Mutating a minibinder against Spizellomyces peroxiredoxin-like 2A

The binder covers a largely helical surface of peroxiredoxin-like 2A from Spizellomyces. Part of it lies near the target's N-terminus and is rich in alanines and aromatic rings; part comes from much later in the chain and mixes hydrophobic and basic side chains.

Target sequence: MAQKSSLAAAFEAAFLYTGFFVTRILTLLHLDVPIRALLLKIQPAPSKTDDIPDINKVILKTLDENDGGIQAEKLWENGPCLIVVIRRPGCLLCREEASNVAKYKEQIQSQGVSLAAVVHERFGAKDFGEKHWSGLPLYFDEKKDMYKILGRGKFNWMGLDGLVSLNAYKALFRARSAGFEGNIKGEGRILGGLFIMSKDGTHYEFAEKEWGDHAPIQDVLEVCKSLGAKRKP

Starting binder, 85 residues: GKSPAERELLEHFVFMRNAIRAAAEASEDNPERAAELRELERELERDYEELVRQRPSSSRRENLRRILASETRQYRRFIRILFRQ

In silico complex, binder last:
Amino acid sequence: MAQKSSLAAAFEAAFLYTGFFVTRILTLLHLDVPIRALLLKIQPAPSKTDDIPDINKVILKTLDENDGGIQAEKLWENGPCLIVVIRRPGCLLCREEASNVAKYKEQIQSQGVSLAAVVHERFGAKDFGEKHWSGLPLYFDEKKDMYKILGRGKFNWMGLDGLVSLNAYKALFRARSAGFEGNIKGEGRILGGLFIMSKDGTHYEFAEKEWGDHAPIQDVLEVCKSLGAKRKP
Amino acid sequence: GKSPAERELLEHFVFMRNAIRAAAEASEDNPERAAELRELERELERDYEELVRQRPSSSRRENLRRILASETRQYRRFIRILFRQ
């Protein structure tokens, strides 16, 4: 098993601490908000305004290229489904989120709620599914429709402005302290979220607002518990 | 309880302490660096306690200067420790 070198760990720590320190200074000077706003303004938007897709009709494919896919409502035809909408498979924050949800797999399933995850890129998704999603169902949303729904017809996204976010740095240190590792490959600007769906509609929807902004696990578990209580005679 | 400013100062102290602690733990193959990082952690805690103990100045600018001076000193030492061969 390969081990991360002490030198590589030191450079990474220096980079993250420097980013946090600079951002802390900007925040103390009340410059963080204006600079983030400028950084957002100079970046091209990832998409135009579209109609909000119907979540029931979203086409979800498997990671195999020969798959024509299924409509997302198939996931909840037999009961509620919890769906983690992954920003980027290589991101240590996304890996932490998926692992934290998967840790409660049995508790969630005991309430009659199934689990699935969605990515918008196939790169690294297979490895992510095996290592961080416990082999649970993982689908490819080629049209990024789940992401557009979370953004009400647009993408929620974070780009260069994420370099000036204290919360992003805190989340990065938290995930790294928990032992998660990642890379910078792939599209990391389109934010994800979490749904809990059934035939009755949406029971929970969390739209990420910045890197590391993930649905609180206790809120998710509470909704699952409520759904399980409705099933009892 | 603590004011919003005091709570924010505590939260950032805890974050910085945890970051230095993690870097020390990641330096197992360099005992001298690990020891210096643990010493920095103790000095950061002393700096925080002194900031909390100091009577706030009526000048908002002077209070900001005190915080900036402390955090800049800690940052310089952190970087110096990490890149000393």
């Amino acid at each position: 098993m390969a081990q991360k070198s002490s030198l590589a760990a030191a450079f990474e720590a220096a980079f993250l601490y420097t980013g946090f320190f600079v951002t802390r200074i900007l925040t103390l000077l009340h410059l963080d908000v204006p600079i983030r706003a400028l950084l957002l303004k100079i970046q091209p938007a990832p998409s135009k305004t579209d109609d909000i897709p119907d979540i029931n009709k979203v086409i979800l494919k498997t990671l195999d290229e020969n798959d024509g896919g299924i409509q997302a409502e198939k996931l909840w035809e037999n009961g509620p489904c919890l769906i983690v909408v992954i920003r980027r498979p290589g991101c240590l924050l996304c890996r932490e989120e998926a692992s934290n949800v998967a840790k409660y797999k049995e508790q969630i399933q005991s309430q009659g709620v199934s689990l699935a995850a969605v990515v918008h890129e196939r790169f690294g998704a297979k490895d992510f599914g095996e290592k961080h999603w416990s082999g649970l169902p993982l689908y490819f949303d080629e049209k990024k429709d789940m992401y557009k729904i979370l953004g009400r017809g647009k993408f929620n996204w974070m780009g260069l402005d994420g370099l000036v976010s204290l919360n992003a740095y805190k989340a990065l240190f938290r995930a790294r302290s928990a032992g998660f590792e990642g890379n910078i490959k792939g599209e990391g600007r389109i934010l994800g979220g979490l749904f809990i769906m059934s035939k009755d509609g949406t029971h929970y929807e969390f739209a990420e607002k910045e890197w590391g902004d993930h649905a609180p696990i206790q809120d998710v578990l509470e909704v699952c518990k409520s759904l399980g209580a409705k099933r009892k005679p | 309880g603590k004011s919003p400013a005091e709570r924010e100062l505590l939260e950032h102290f805890v974050f910085m302490r945890n970051a230095i602690r993690a870097a020390a733990e990641a330096s197992e193959d360099n005992p001298e660096r690990a020891a210096e990082l643990r010493e920095l952690e103790r000095e950061l805690e002393r700096d925080y306690e002194e900031l909390v103990r100091q009577r706030p100045s009526s000048s908002r600018r002077e209070n900001l200067r005190r915080i900036l001076a402390s955090e800049t000193r800690q940052y310089r030492r952190f970087i110096r420790i990490l890149f000393r061969q």

Binder helix 3 lies along the target from Phe11 to Leu28, while helix 1 reaches target Tyr17, Phe20, Arg24, Lys170 and Phe173. Each round mutates the parent, meaning the best binder so far, and is compared with it. All structures and binding effects here are computed, not measured.

Round 1. With p.Tyr75Gln, predicted affinity falls. On binder helix 3, the tyrosine rests against target Tyr17, Thr18 and Phe21 and hydrogen-bonds to Thr18. Glutamine keeps that bond and both aromatic neighbors but no longer packs against Thr18, which suggests that a hydrogen bond cannot make up for the ring's broad surface. The parent stays.

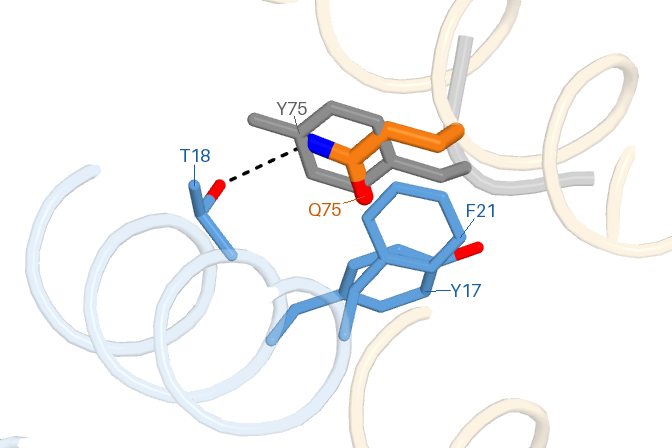
The p.Tyr75Gln site with target Tyr17, Thr18 and Phe21; close-ups show old side chains in gray, new ones in orange and target residues in blue. Only one of the repeated predictions is pictured each time, with dashes for its possible hydrogen bonds; the text goes by what most predictions agree on, which may be fewer bonds.

Round 2. The mutation p.Met16Gln gives a better predicted binder. This helix 1 methionine only grazes target Tyr17 and Phe20, whereas glutamine lies against Tyr17 and hydrogen-bonds to it. An amide of similar length probably makes better use of this polar aromatic neighbor. Binder Asn18 and Ala22 also gain contact with target Phe173, though binder Arg33 loses its bond to target Ser6. Gln16 is carried forward.

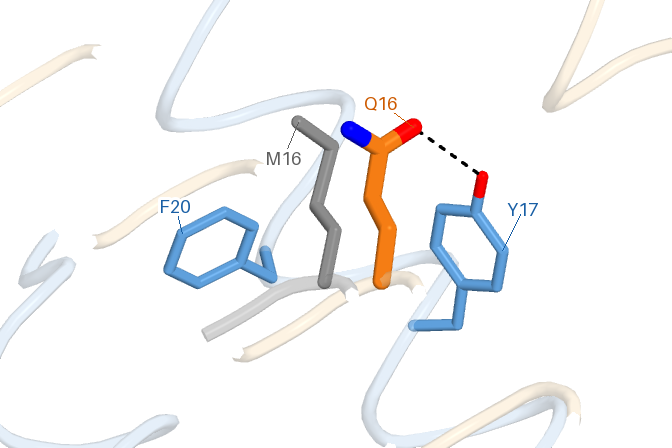
The p.Met16Gln site with target Tyr17 and Phe20.

Round 3. After p.Leu64Ile, predicted affinity is essentially unchanged. The helix 3 leucine packs against target Leu28, which isoleucine merely brushes. That hydrophobic contact seems to tolerate some loosening. The parent is kept.

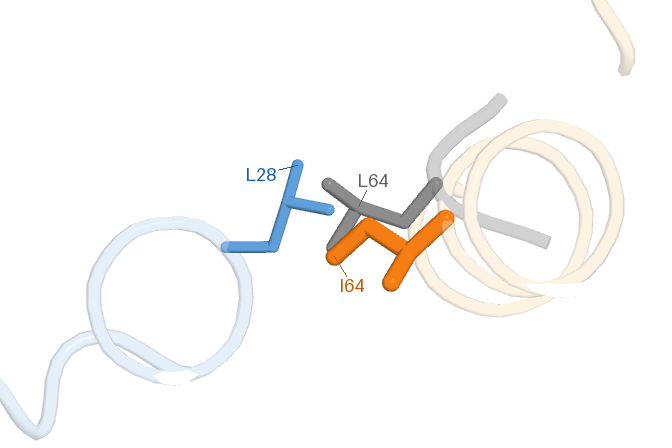
The p.Leu64Ile site with target Leu28.

Round 4. The pair p.Phe15Asp + p.Leu64Tyr is predicted to stabilize the complex. On helix 1, the phenylalanine lay among target Leu16, Phe20, Lys170 and Phe173; aspartate retains only Lys170 but forms a salt bridge with it. Tyr64, like the leucine, leans on target Leu28. Binder Asn18 and Ala22 now reach target Arg174 and Arg176, respectively, while binder Glu8 loses its salt bridge to target Arg24. Charge pairing is a plausible source of the gain, but neither mutation is tested alone. Both enter the parent.

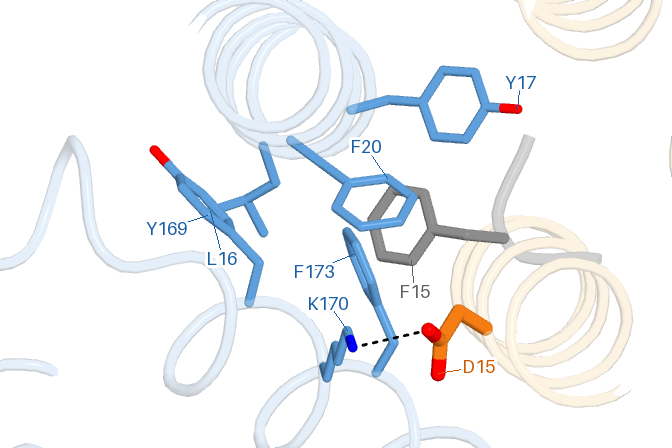
The p.Phe15Asp site with target Leu16, Tyr17, Phe20, Tyr169, Lys170 and Phe173.

Round 5. Combining p.Glu8Trp + p.Leu68Thr is expected to reduce affinity. Binder position 8, on helix 1, has no lasting target contact with either side chain. On helix 3, the shorter, more polar threonine gives up leucine's light touch on target Ile25. Such small contact changes leave the cause uncertain, and the pair is dropped.

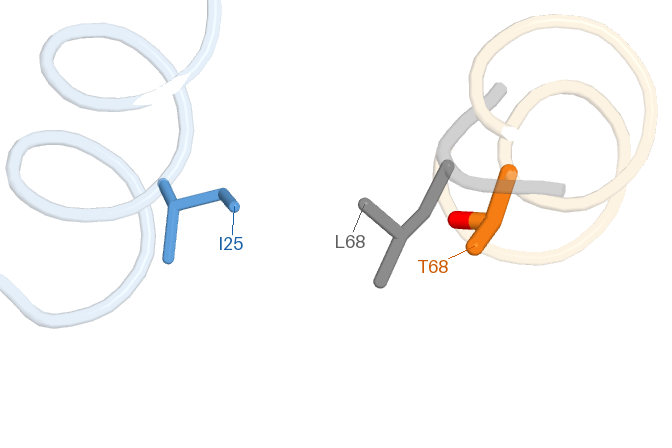
The p.Leu68Thr site with target Ile25.

Round 6. With p.Glu11Trp + p.Arg21Ser, both on helix 1, the design is much less likely to bind, by the model. Binder position 11 stays clear of the target, and position 21 just skims target Ser177 before and after. Binder His12 even gains a hydrogen bond to target Arg24. The contacts do not explain this loss. Neither mutation is kept.

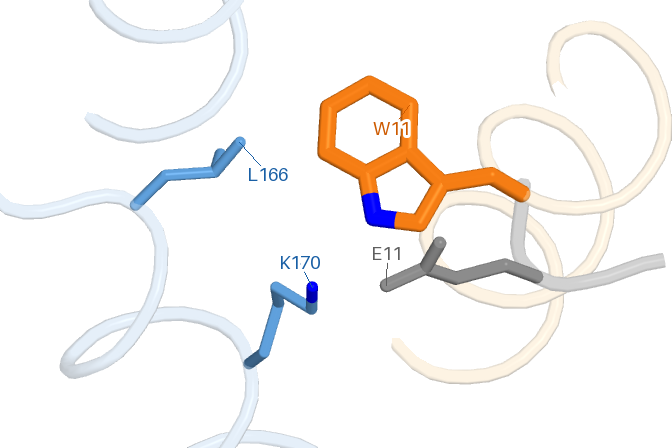
The p.Glu11Trp site with target Leu166 and Lys170.

Round 7. For p.Glu11Leu + p.Tyr75Phe, predicted affinity falls sharply. Binder Leu11 finds no steady partner. Phe75 preserves the packing on target Tyr17, Thr18 and Phe21 but lacks the hydroxyl that bonded to Thr18. Binder Asn30 and Arg33 also lose their hydrogen bonds to target Ser6, Arg33 having regained its hold by this stage. This round cannot divide the loss between the mutations, and the parent stands.

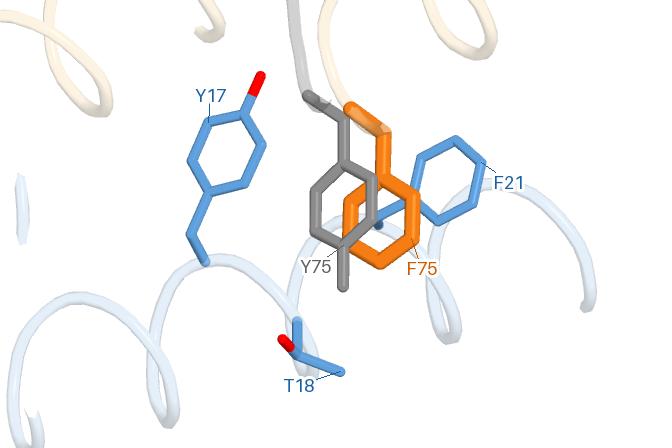
The p.Tyr75Phe site in the double mutant, with target Tyr17, Thr18 and Phe21.

Round 8. On its own, p.Tyr75Phe makes a poorer predicted binder. The ring keeps the same neighbors and only the hydrogen bond to target Thr18 goes, so that bond appears useful in this parent. The drop is smaller than in round 7, implying that binder Leu11 added a cost there despite not contacting the target. Tyr75 stays.

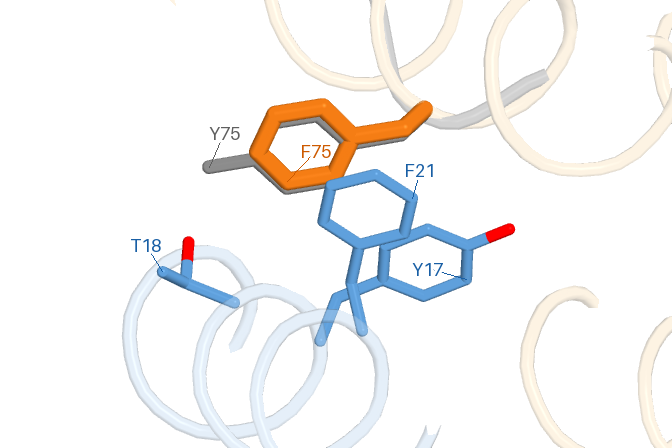
The p.Tyr75Phe site in the single mutant, with target Tyr17, Thr18 and Phe21.

Round 9. The mutation p.Phe78Trp is predicted to destabilize the complex greatly. The helix 3 phenylalanine sits against target Ala13 and Tyr17; tryptophan leaves both and only grazes target Phe173. The binder shifts, and its Asn18 and Ala19 lose packing contacts. The larger ring probably does not fit this space, and it is discarded.

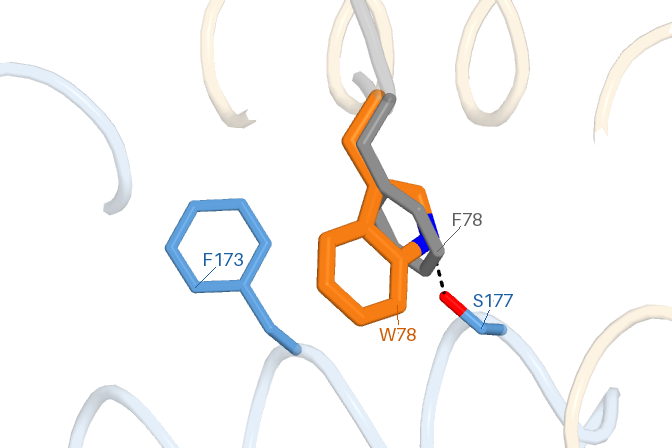
The p.Phe78Trp site with target Phe173 and Ser177, the old binder overlaid on the new pose.

Round 10. Together, p.Arg33Glu + p.Tyr75Thr give a far poorer predicted binder. In the parent, Arg33 on helix 2 hydrogen-bonds to target Ser6, including its backbone, and Tyr75 covers target Tyr17, Thr18 and Phe21. The mutant cannot be placed reliably, so its contacts are unknown. Reversing the charge, removing the ring or both could be responsible. The parent is unchanged.

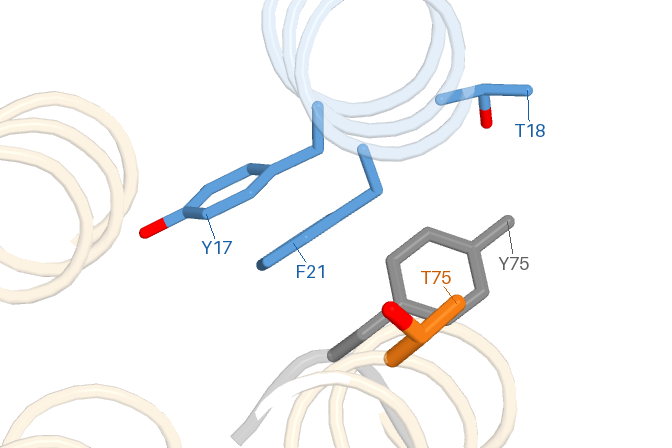
The p.Tyr75Thr site with target Tyr17, Thr18 and Phe21.

Round 11. The pair p.Asn18Asp + p.Tyr75Leu is expected to reduce affinity substantially. On helix 1, Asn18 touched target Phe173 and Arg174, but aspartate holds neither, despite the arginine's opposite charge. Binder Leu75 meets target Tyr17, Phe20 and Phe21 while losing Thr18. The binder moves, and its Gln16 no longer bonds to target Tyr17. Either mutation might drive the movement; both are dropped.

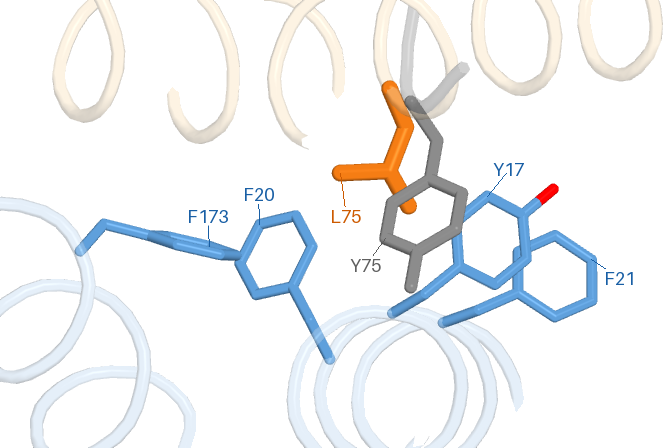
The p.Tyr75Leu site with target Tyr17, Phe20, Phe21 and Phe173, the old binder overlaid on the new pose.

Round 12. With p.Asp29Tyr + p.Asn30Pro, in the loop after helix 1, predicted affinity falls steeply. Binder Asp29 lightly touched target Lys4, and tyrosine instead skims target Ser6, Ala9, Ala10 and Ala13. Proline cannot donate the hydrogen bond that Asn30 could offer target Ser6, and binder Arg33 lets go of Ser6 too. Glancing contacts seem a poor exchange for this polar network. The loop stays as it was.

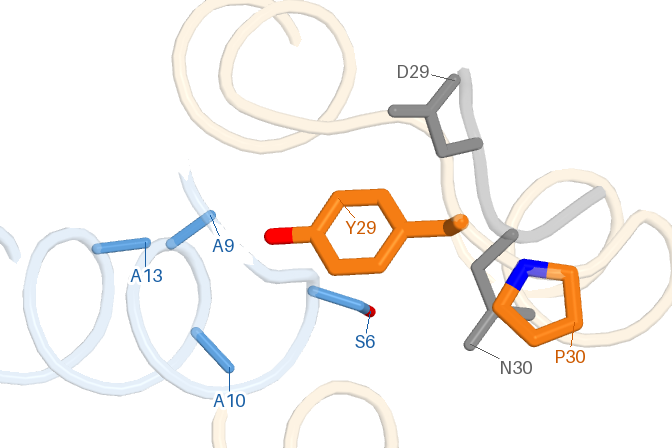
The p.Asp29Tyr + p.Asn30Pro sites with target Ser6, Ala9, Ala10 and Ala13, the old binder overlaid on the new pose.

Round 13. The helix 1 pair p.His12Phe + p.Ala19Met is less likely to bind, by the model. Binder Phe12 presses on target Arg24, which histidine only brushed, and Met19 keeps alanine's partners, target Tyr17 and Phe173. Binder Asp15 gains a salt bridge to target Arg24, while binder Asn18 loses target Arg174. Methionine may be too long here, but the contacts offer no clear explanation. The parent is retained.

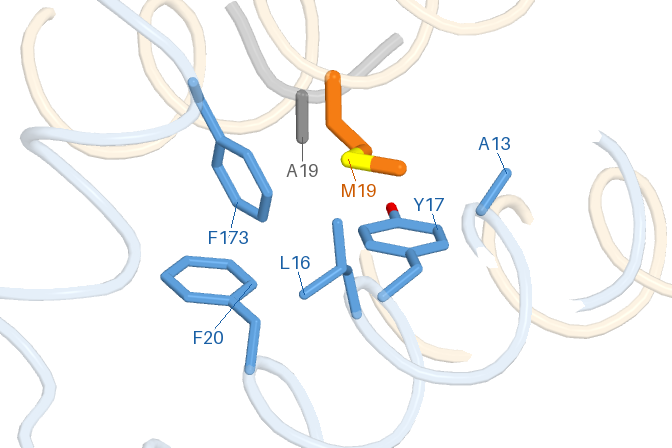
The p.Ala19Met site with target Ala13, Leu16, Tyr17, Phe20 and Phe173.

Round 14. Introducing p.Asp15Phe + p.Ala19Phe is predicted to destabilize the complex severely. Binder Phe15 trades the salt bridge with target Lys170 for packing on Phe20, Lys170 and Phe173. Binder Phe19 spreads beyond target Tyr17 and Phe173 to Leu16 and Phe20. The binder is displaced, losing contacts with target Ser6, Arg174 and Arg176. Large rings one helical turn apart may crowd this patch, and the lost charge pair may also matter. Neither is kept.

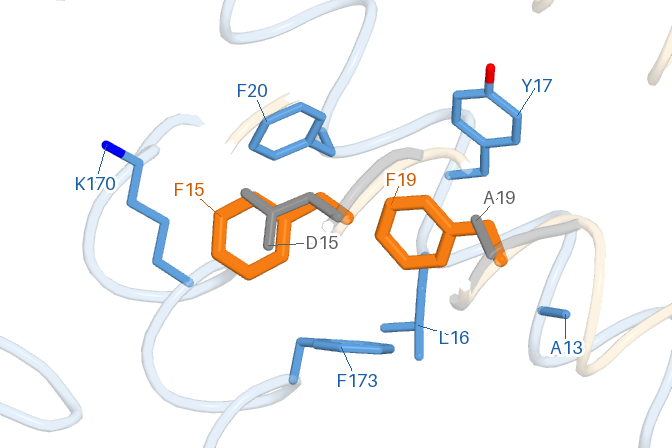
The p.Asp15Phe + p.Ala19Phe sites with target Ala13, Leu16, Tyr17, Phe20, Lys170 and Phe173, the old binder overlaid on the new pose.

Round 15. With p.Ala19Val + p.Tyr75Phe, predicted affinity rises. Binder Val19 adds target Phe20 and Lys170 to alanine's contacts with Tyr17 and Phe173. Phe75 again keeps its packing without the bond to target Thr18. Binder His12 and Gln16 gain hydrogen bonds to target Arg24, while contacts with target Arg174 and Arg176 fade. Since p.Tyr75Phe alone was unfavorable in this same parent, valine is the likely source of the gain, perhaps filling space without crowding it. Both mutations are carried forward.

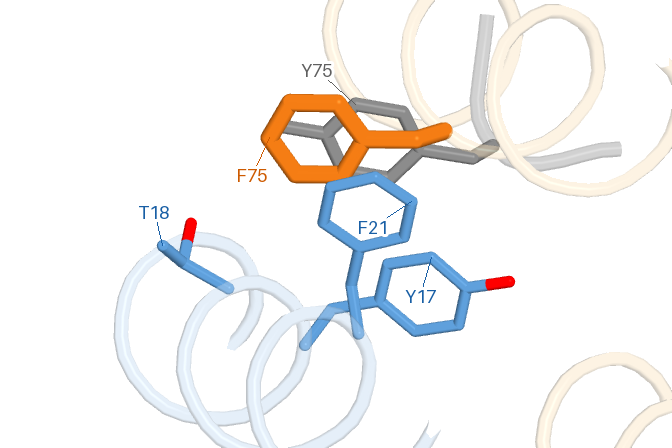
The p.Tyr75Phe site in the Val19 variant, with target Tyr17, Thr18 and Phe21.

Round 16. The combination p.Ile20Asn + p.Phe75Leu is a much poorer predicted binder. In the parent, Ile20 on helix 1 only grazes target Tyr17, while Phe75 lies across target Tyr17, Thr18 and Phe21. No dependable binding arrangement emerges for the mutant. Losing the ring may contribute, as may replacing a hydrophobic residue that could support the binder's own fold. The parent remains.

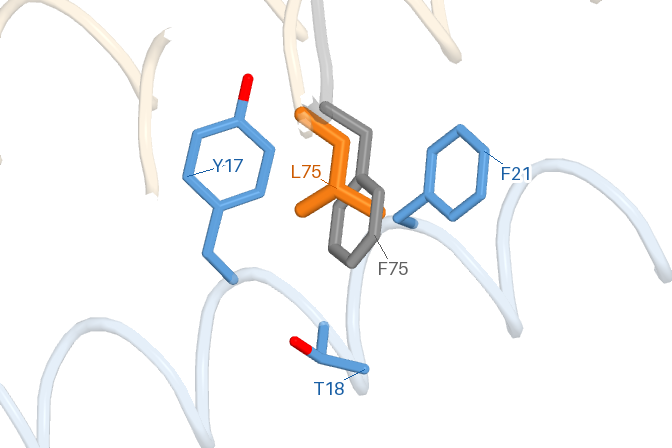
The p.Phe75Leu site with target Tyr17, Thr18 and Phe21.

Round 17. The mutation p.Phe78Thr is expected to reduce affinity. Threonine still touches target Tyr17, as phenylalanine did, but the binder repositions. Its Asn18 gains target Phe173, Arg174 and Ser177, while its His12 and Gln16 lose hydrogen bonds to target Arg24. Taken with round 9, this suggests that phenylalanine's size and shape help seat the binder. Phe78 stays.

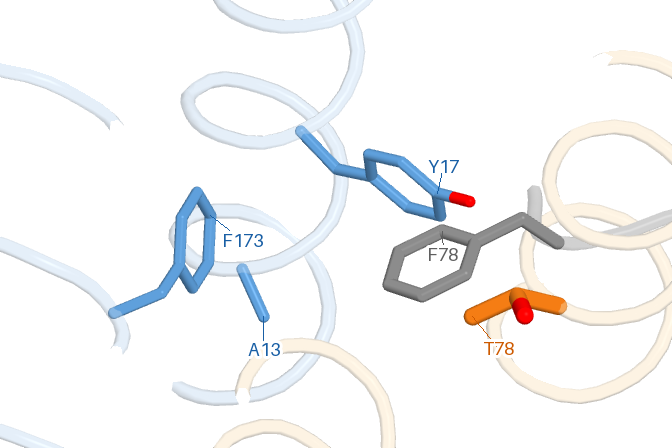
The p.Phe78Thr site with target Ala13, Tyr17 and Phe173.

The best design overall comes from round 15 and carries p.Phe15Asp + p.Met16Gln + p.Ala19Val + p.Leu64Tyr + p.Tyr75Phe. It is a far better predicted binder than the starting sequence, with a confidently modelled interface.

Final binder: GKSPAERELLEHFVDQRNVIRAAAEASEDNPERAAELRELERELERDYEELVRQRPSSSRRENYRRILASETRQFRRFIRILFRQ

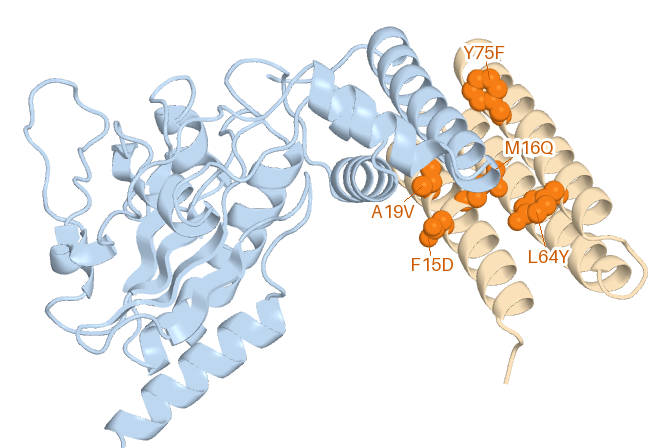
The whole final complex, with the target in pale blue, the binder in pale orange and side chains that differ from the start as orange spheres.

On helix 1, the predictions favor a compact hydrophobic residue, valine, at binder position 19, among target Tyr17, Phe20, Lys170 and Phe173. Around it they favor polar partners: Asp15 for target Lys170, Gln16 for target Tyr17 and Arg24, and His12 for Arg24, which also forms a salt bridge with binder Glu71 on helix 3.

The rest of helix 3 supplies mostly hydrophobic cover. Binder position 75 suits an aromatic ring over target Tyr17, Thr18 and Phe21; tyrosine wins the direct comparison, although phenylalanine serves alongside Val19. Position 78 suits phenylalanine against target Tyr17. Binder Ile67 and Leu68 meet target Leu28 and Ile25, while Ile79, Leu82 and Phe83 gather around target Ala14. Position 64 appears tolerant.

The predictions disfavor nonaromatic residues at binder position 75 and either tryptophan or threonine at 78. On the weaker evidence of paired mutations, they also argue against bulky residues at 19, hydrophobic replacements for Glu11, and disturbing the binder's polar residues near target Ser6.